User: The target is an HTH-like domain-containing protein from Pseudomonadota.

Target sequence: MYAEERLKADILKGSHRKVVKPSRRREMAQKAVMEKHVSIRLACWMFSISENCYRYQAKLRGENDQIADWLITLTHNQRNWGFGLCFLHLRNVKGFRWNHKRVYRIYRELS

Starting binder: DEIDELHEMFEEGFIEFLQQAEEEDEEFDEEDDEDDDEYDEKFEKLLKRFKKRMLKYLLEKLKDGDPSEEFREVIFEKLRILFPPQ

Co-folded model of the target and the binder:
Amino acid sequence: MYAEERLKADILKGSHRKVVKPSRRREMAQKAVMEKHVSIRLACWMFSISENCYRYQAKLRGENDQIADWLITLTHNQRNWGFGLCFLHLRNVKGFRWNHKRVYRIYRELS
Amino acid sequence: DEIDELHEMFEEGFIEFLQQAEEEDEEFDEEDDEDDDEYDEKFEKLLKRFKKRMLKYLLEKLKDGDPSEEFREVIFEKLRILFPPQ
Repeated sequence: MYAEERLKADILKGSHRKVVKPSRRREMAQKAVMEKHVSIRLACWMFSISENCYRYQAKLRGENDQIADWLITLTHNQRNWGFGLCFLHLRNVKGFRWNHKRVYRIYRELS
Repeated sequence: DEIDELHEMFEEGFIEFLQQAEEEDEEFDEEDDEDDDEYDEKFEKLLKRFKKRMLKYLLEKLKDGDPSEEFREVIFEKLRILFPPQ
């Protein structure tokens, strides 16, 4: 099954590379790893992205989930806190040094 | 009420500070999640300015009239976030 899936992915790789933008290729690689249980190496090869790029983006996604979890917790526990208090709490009290643009983008998506 | 106004002023002041930071430093306009070390140094200088202004404002609110215990606790909460105990 794995070898067969690899062959099918090899055939599709050429087709996807010609038409698909890098952000879409990264998304397809992520889905292949998570849904089809394809190795990270094979998924990156299939969709023409570097393994370093994939791992960096996966790290960012994990940190974004952590930021979102904190923002949900803080706003739930402190109903009158807006972005400013949440961000300063994360930075000054919890010691996270995330960029305010990154945290604000996530904060807006949760609103 | 006065507590809601305090929260709103704090948040509006922070947003204004962020806008000033973006106008003063073109590096804040870079797109992605970059190395935060350079961002931190420049951001900390601007944040100190905001903290000083907010400190002055919050202390004036503590002295203004006879604030309720609830209002004083809200002010102290913000002061602890701006200047966490070491």

All structures and binding effects here are computed predictions rather than measurements.

Binder K51, in helix 2, only grazes target N92. Does K51R improve predicted affinity?

Advisor: Yes, predicted affinity improves, and this variant becomes the running best. Arginine also just grazes N92. Elsewhere, binder D35 gains a salt bridge to target R102 while some packing is lost, so the contacts offer no clear explanation.

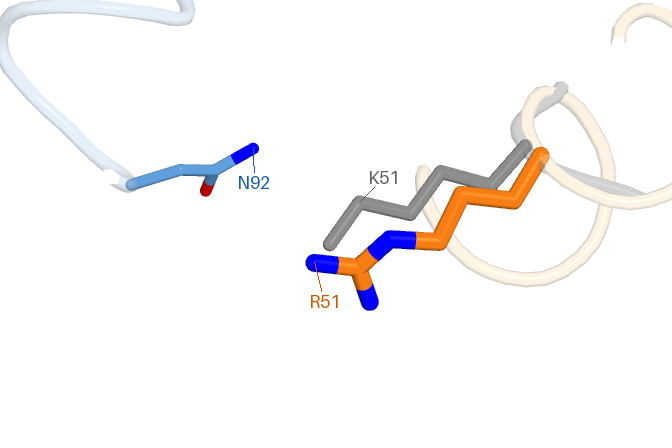
K51R beside target N92, with the old side chain gray, the new one orange and target residues blue. Each close-up shows one of several predicted models, with close polar atoms joined by dashes; the description keeps to bonds found in a majority of the models.

User: In binder helix 3, E77 hydrogen-bonds to and rests against target W81, while K78 lies on target L85. How does the E77Q, K78M variant stack up against the running best?

Advisor: Ahead in predicted binding, so both mutations carry forward. Q77 loses the hydrogen bond, but both positions keep their packing. Uncharged side chains may suit this hydrophobic patch better, though neither mutation is tested alone.

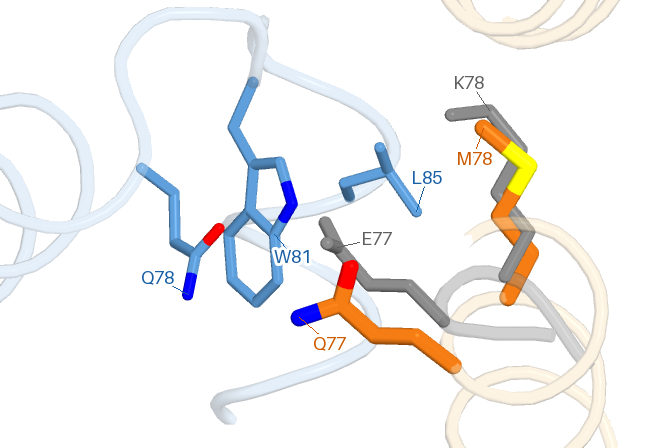
E77Q and K78M with target Q78, W81 and L85.

User: Next come E11D, D37S, L47I and F50I. Binder E11, in helix 1, hydrogen-bonds to the target backbone from G82 to L85. In helix 2, D37 pairs with target R102, L47 contacts L88 and R91, and F50 brushes L88. True or false: this variant binds less tightly.

Advisor: False; predicted binding is roughly equal, and the running best stays. D11 still touches target G82 and bonds to the G84 backbone, perhaps enough to preserve the anchor. I47 only grazes L88, and S37 and I50 make no lasting contact.

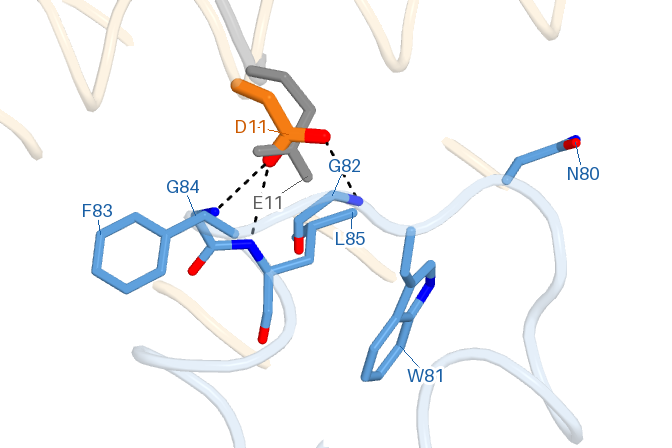
E11D with target residues N80 through L85.

User: Binder I3 skims target N80, while loop residues D29 and D66 and helix 2's E60 have no stable contact. Is the I3V, D29G, E60G, D66T variant expected to keep, gain or lose binding?

Advisor: It is expected to gain binding, and becomes the running best. The backbones of binder G29 and E30 now hydrogen-bond to target N99, and that of F28 to K101. V3 still skims N80; G60 and T66 make no contact. Glycine's flexibility may let the loop settle onto the target, but the credit cannot be separated.

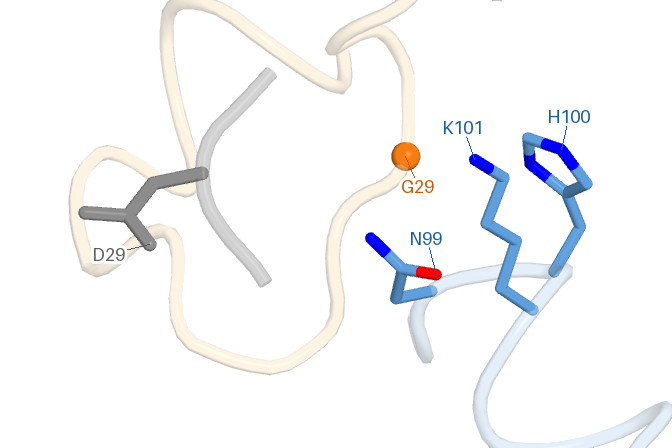
D29G near target N99, H100 and K101, with the old binder laid onto the new pose.

User: Binder loop residue D32 has no regular partner on the target. Is binding enhanced by D32Y?

Advisor: No, it is essentially unaltered in the prediction, and the mutation is not kept. Tyrosine finds no partner either, which probably explains the indifference.

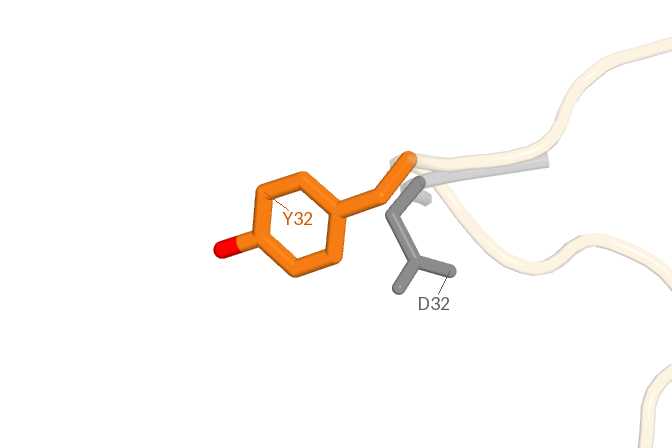
D32Y, with no target residue close enough to draw.

User: Binder R80, in helix 3, makes no stable target contact. Does R80Y lose or gain affinity?

Advisor: Neither, by prediction, so the running best stands. Tyrosine settles against target V93, but that contact apparently adds little.

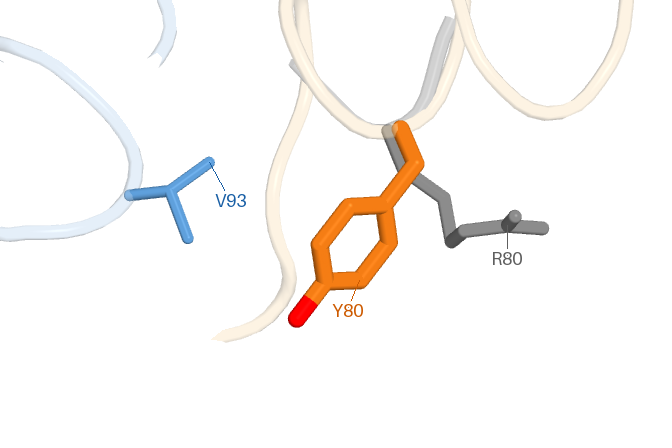
R80Y with target V93.

User: Binder F14 sits against target F83, G84, F87 and L88. Y39 contacts target N99 and hydrogen-bonds to H100, F43 covers F87, L88 and R91, and R51 grazes N92. Do F14H, Y39W, F43V and R51I together improve affinity?

Advisor: No, predicted affinity drops sharply, and the variant is dropped. No reliable bound arrangement emerges, so new contacts cannot be described. Polar histidine and small valine plausibly undermine the hydrophobic core, though any of these mutations could contribute.

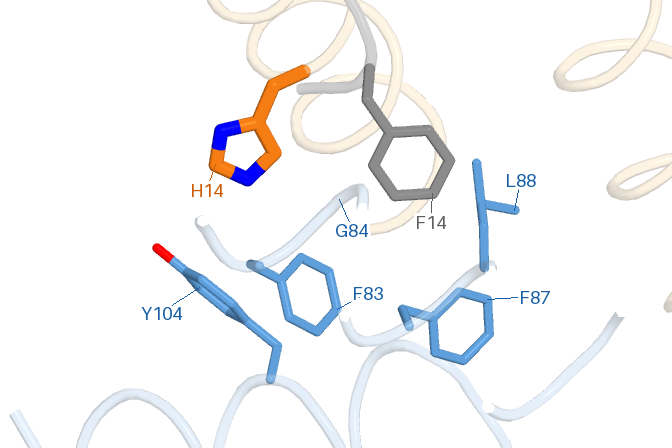
F14H near target F83, G84, F87, L88 and Y104, with the variant laid onto the earlier pose.

User: Binder D25, in the loop, has no steady hold on the target. How does D25N compare with the running best?

Advisor: Roughly level in predicted binding, and it is not adopted. N25 also makes no contact, and binder E30 loses its backbone bond to target N99 without evident cost.

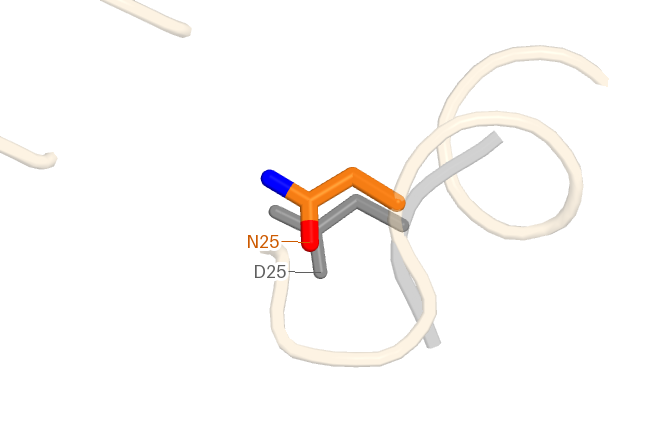
D25N, with no target residue near enough to show.

User: Binder F10, in helix 1, rests on target L85 and L88, and Y39 holds target N99 and H100. True or false: the F10A, Y39I variant binds less tightly.

Advisor: True, it is predicted to bind far less tightly and is discarded. A10 loses contact, I39 merely brushes target R97, and the binder shifts, losing loop contacts with N99 through K101. Alanine probably cannot reach the leucines, and isoleucine has no side-chain group to hydrogen-bond with H100.

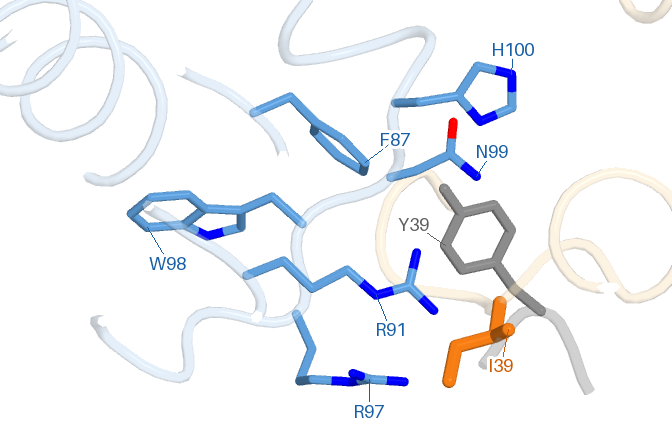
Y39I with target F87, R91 and R97 through H100.

User: Binder E11 grips the target's G82 to L85 backbone, while E30 bonds to target N99 and forms a salt bridge with K101. Should the E11I, E30D variant keep, gain or lose binding?

Advisor: It is predicted to lose binding, so it is set aside. I11 only touches target G82, D30 grazes R105, and the pose shifts. A carboxylate suits the exposed backbone NH groups at the start of a target helix; isoleucine cannot accept their hydrogen bonds, a likely contributor.

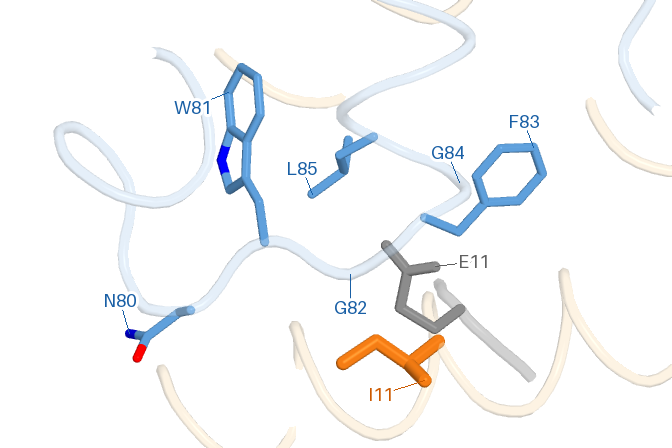
E11I with target residues N80 through L85.

User: Consider F10A, I15M, E23R and R49E. Binder F10 lies on target L85 and L88, I15 skims F83, and E23 and R49 lack stable contacts. Is binding enhanced?

Advisor: No, predicted binding is greatly diminished, and nothing carries forward. M15 reaches target Y104, but A10, R23 and E49 engage nothing, and loop contacts are lost. Both variants containing F10A fare very poorly, which implicates the missing ring without isolating it.

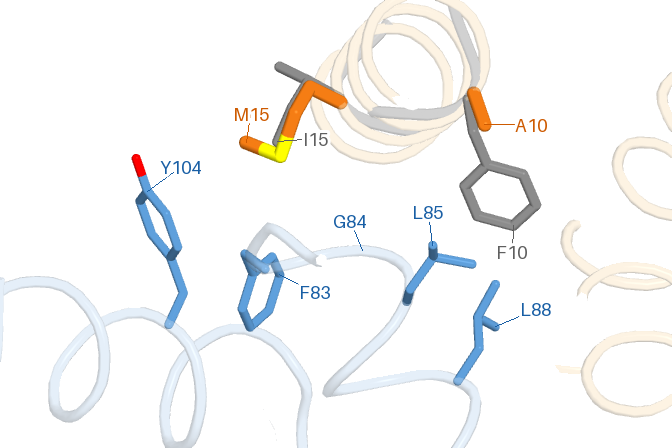
F10A and I15M with target F83, G84, L85, L88 and Y104.

User: Binder L47 leans on target L88. Does L47N lose or gain affinity?

Advisor: Neither in the model, and the running best remains. N47 lightly touches target L88 and N92. Binder E44 loses its salt bridge to R91, while D37 gains one to R97. Together with the earlier L47I, this suggests a tolerant position at the interface's edge.

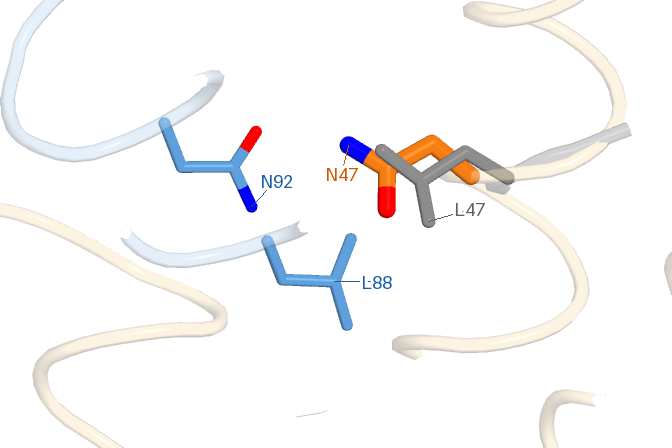
L47N with target L88 and N92.

User: Binder F28 rests on target H100 and bonds to K101, E34 brushes Y56, F43 covers F87, L88 and R91, and L82 grazes L88 and N92. Does the F28S, E34I, F43L, L82F variant improve affinity?

Advisor: No, predicted affinity drops, and it is not kept. S28 and I34 make no contact. L43 retains target F87 and R91 but loses L88, which F82 now touches. Losing the rings at binder positions 28 and 43 may outweigh that addition.

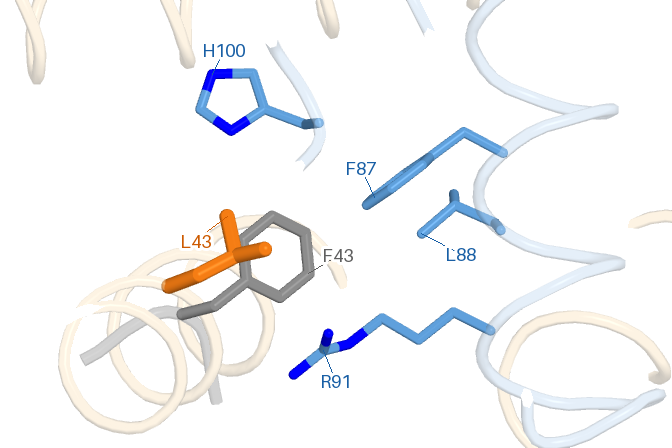
F43L with target F87, L88, R91 and H100.

User: Binder D32 has no stable partner, and L47 contacts target L88. How do D32Y and L47N together stack up?

Advisor: Roughly level in predicted binding, leaving the running best in place. Y32 brushes target N99 and R102, and N47 brushes L88 and N92. Such light contacts seem to add as little together as each mutation does alone.

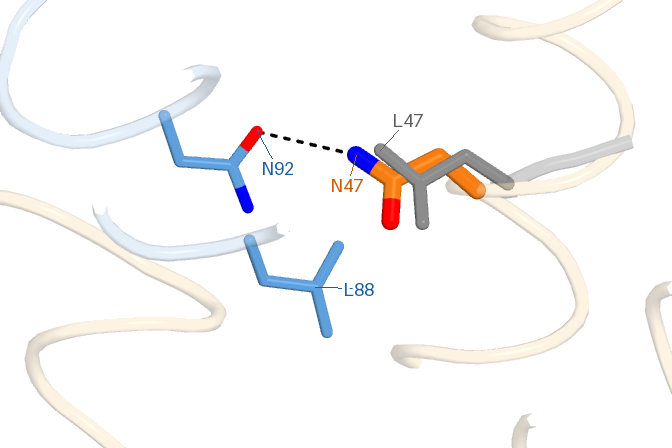
L47N in the double variant, with target L88 and N92.

User: Binder Y39 holds target N99 and H100, D40 forms salt bridges with R91 and R97, E44 pairs with R91, and L82 grazes L88 and N92. True or false: the Y39N, D40G, E44Y, L82K variant binds less tightly.

Advisor: True, predicted binding is far weaker, and it is discarded. N39 hydrogen-bonds to target R91 and H100, and Y44 to R91 and R97. G40 loses contact, K82 skims N92, and the pose shifts. Neutral hydrogen bonds may not replace the combination of tyrosine packing and acid–arginine pairing.

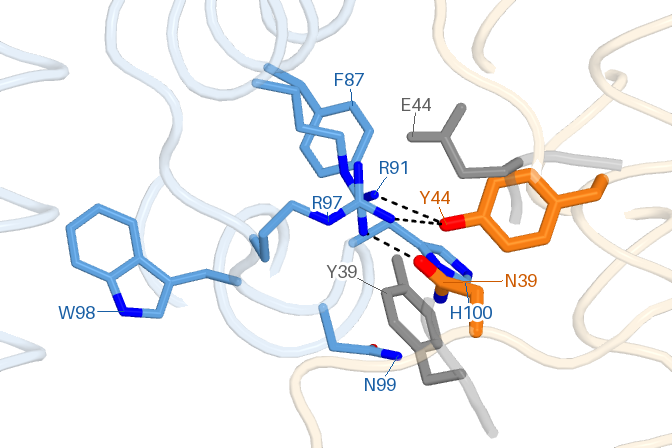
Y39N and E44Y with target F87, R91 and R97 through H100.

User: Binder F28, E30 and Y39 engage target N99 through K101. I81 nestles against target W81, L88 and H89, with a backbone bond to N92. Is the F28Q, E30L, Y39I, I81T variant expected to keep, gain or lose binding?

Advisor: It is expected to lose binding and is not adopted. Q28, L30 and I39 all disengage. T81 keeps target L88, H89 and N92, trading W81 for L85. The weakened hold around H100 is the likelier cause.

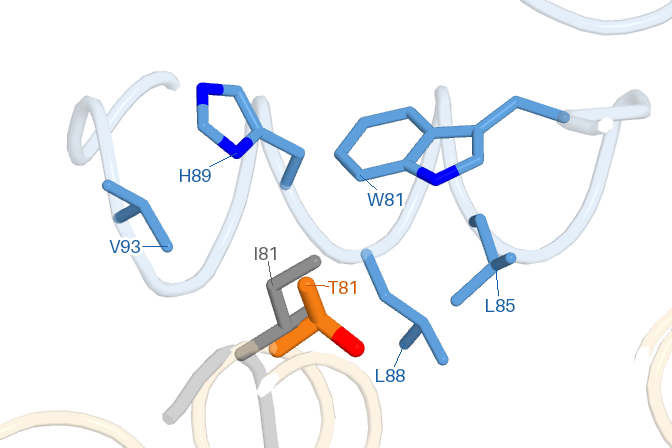
I81T with target W81, L85, L88, H89 and V93.

User: In the binder loop, E30 bonds to target N99 and pairs with K101, while E31 touches R102 and pairs with R105. Do E30R and E31M enhance binding?

Advisor: No, predicted binding is essentially unaltered, and the running best stays. R30 grazes target K101 and M31's backbone bonds to N99. Binder G29 now bonds to K101 and D33 pairs with R105, so neighbors appear to compensate.

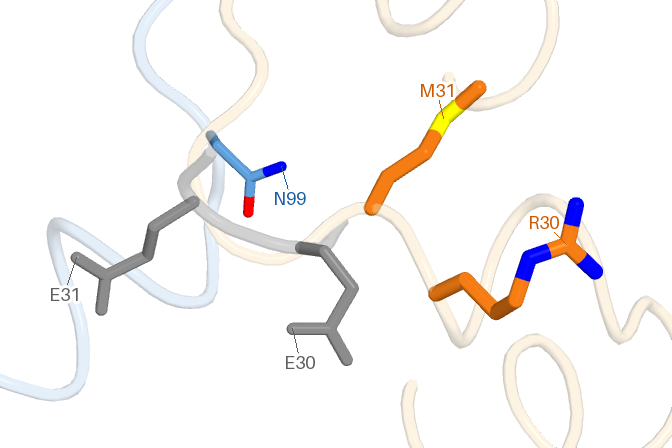
E30R and E31M near target N99, with the old binder laid onto the new pose.

User: Binder E11 bonds to the target's G82 to L85 backbone, and I15 skims F83. Does the E11M, I15A variant lose or gain affinity?

Advisor: It loses predicted affinity and is not kept. Neither new residue holds a contact, and the pose shifts. As with E11I, a missing carboxylate is the probable problem, since the variant with aspartate holds level.

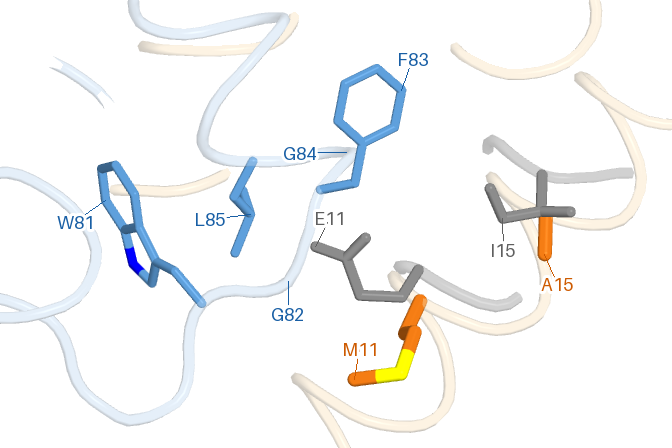
E11M and I15A with target residues W81 through L85.

User: Which design is best overall, and what does this target want?

Advisor: The best carries I3V, D29G, K51R, E60G, D66T, E77Q and K78M. Its modeled interface is confident, and its predicted binding is far better than the start's.

Final sequence: DEVDELHEMFEEGFIEFLQQAEEEDEEFGEEDDEDDDEYDEKFEKLLKRFRKRMLKYLLGKLKDGTPSEEFREVIFQMLRILFPPQ

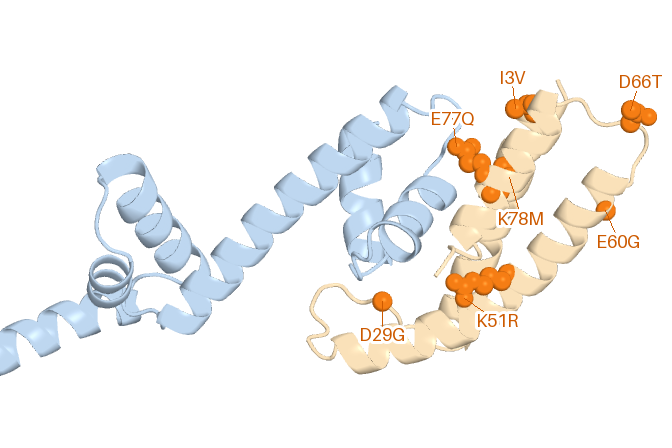
The final complex, target pale blue and binder pale orange, with side chains that differ from the start as orange spheres.

The predictions favor large hydrophobic side chains, binder F10, F14 and F43, over the target's F83, L85, F87 and L88, with I81 and uncharged residues at binder positions 77 and 78 toward target W81 and L85. They favor a carboxylate at binder 11 against the target's G82 to L85 backbone, Y39 and F28 against target H100, and acidic side chains facing target R91 and R97. A flexible loop with G29 appears to suit target N99 through K101, while binder positions 25, 30 to 32, 47 and 80 tolerate the changes in the level variants.

Most of this evidence comes from combined mutations, but it argues against shrinking the aromatic anchors, replacing Y39, making position 11 hydrophobic, or removing the acids at 40 and 44 together.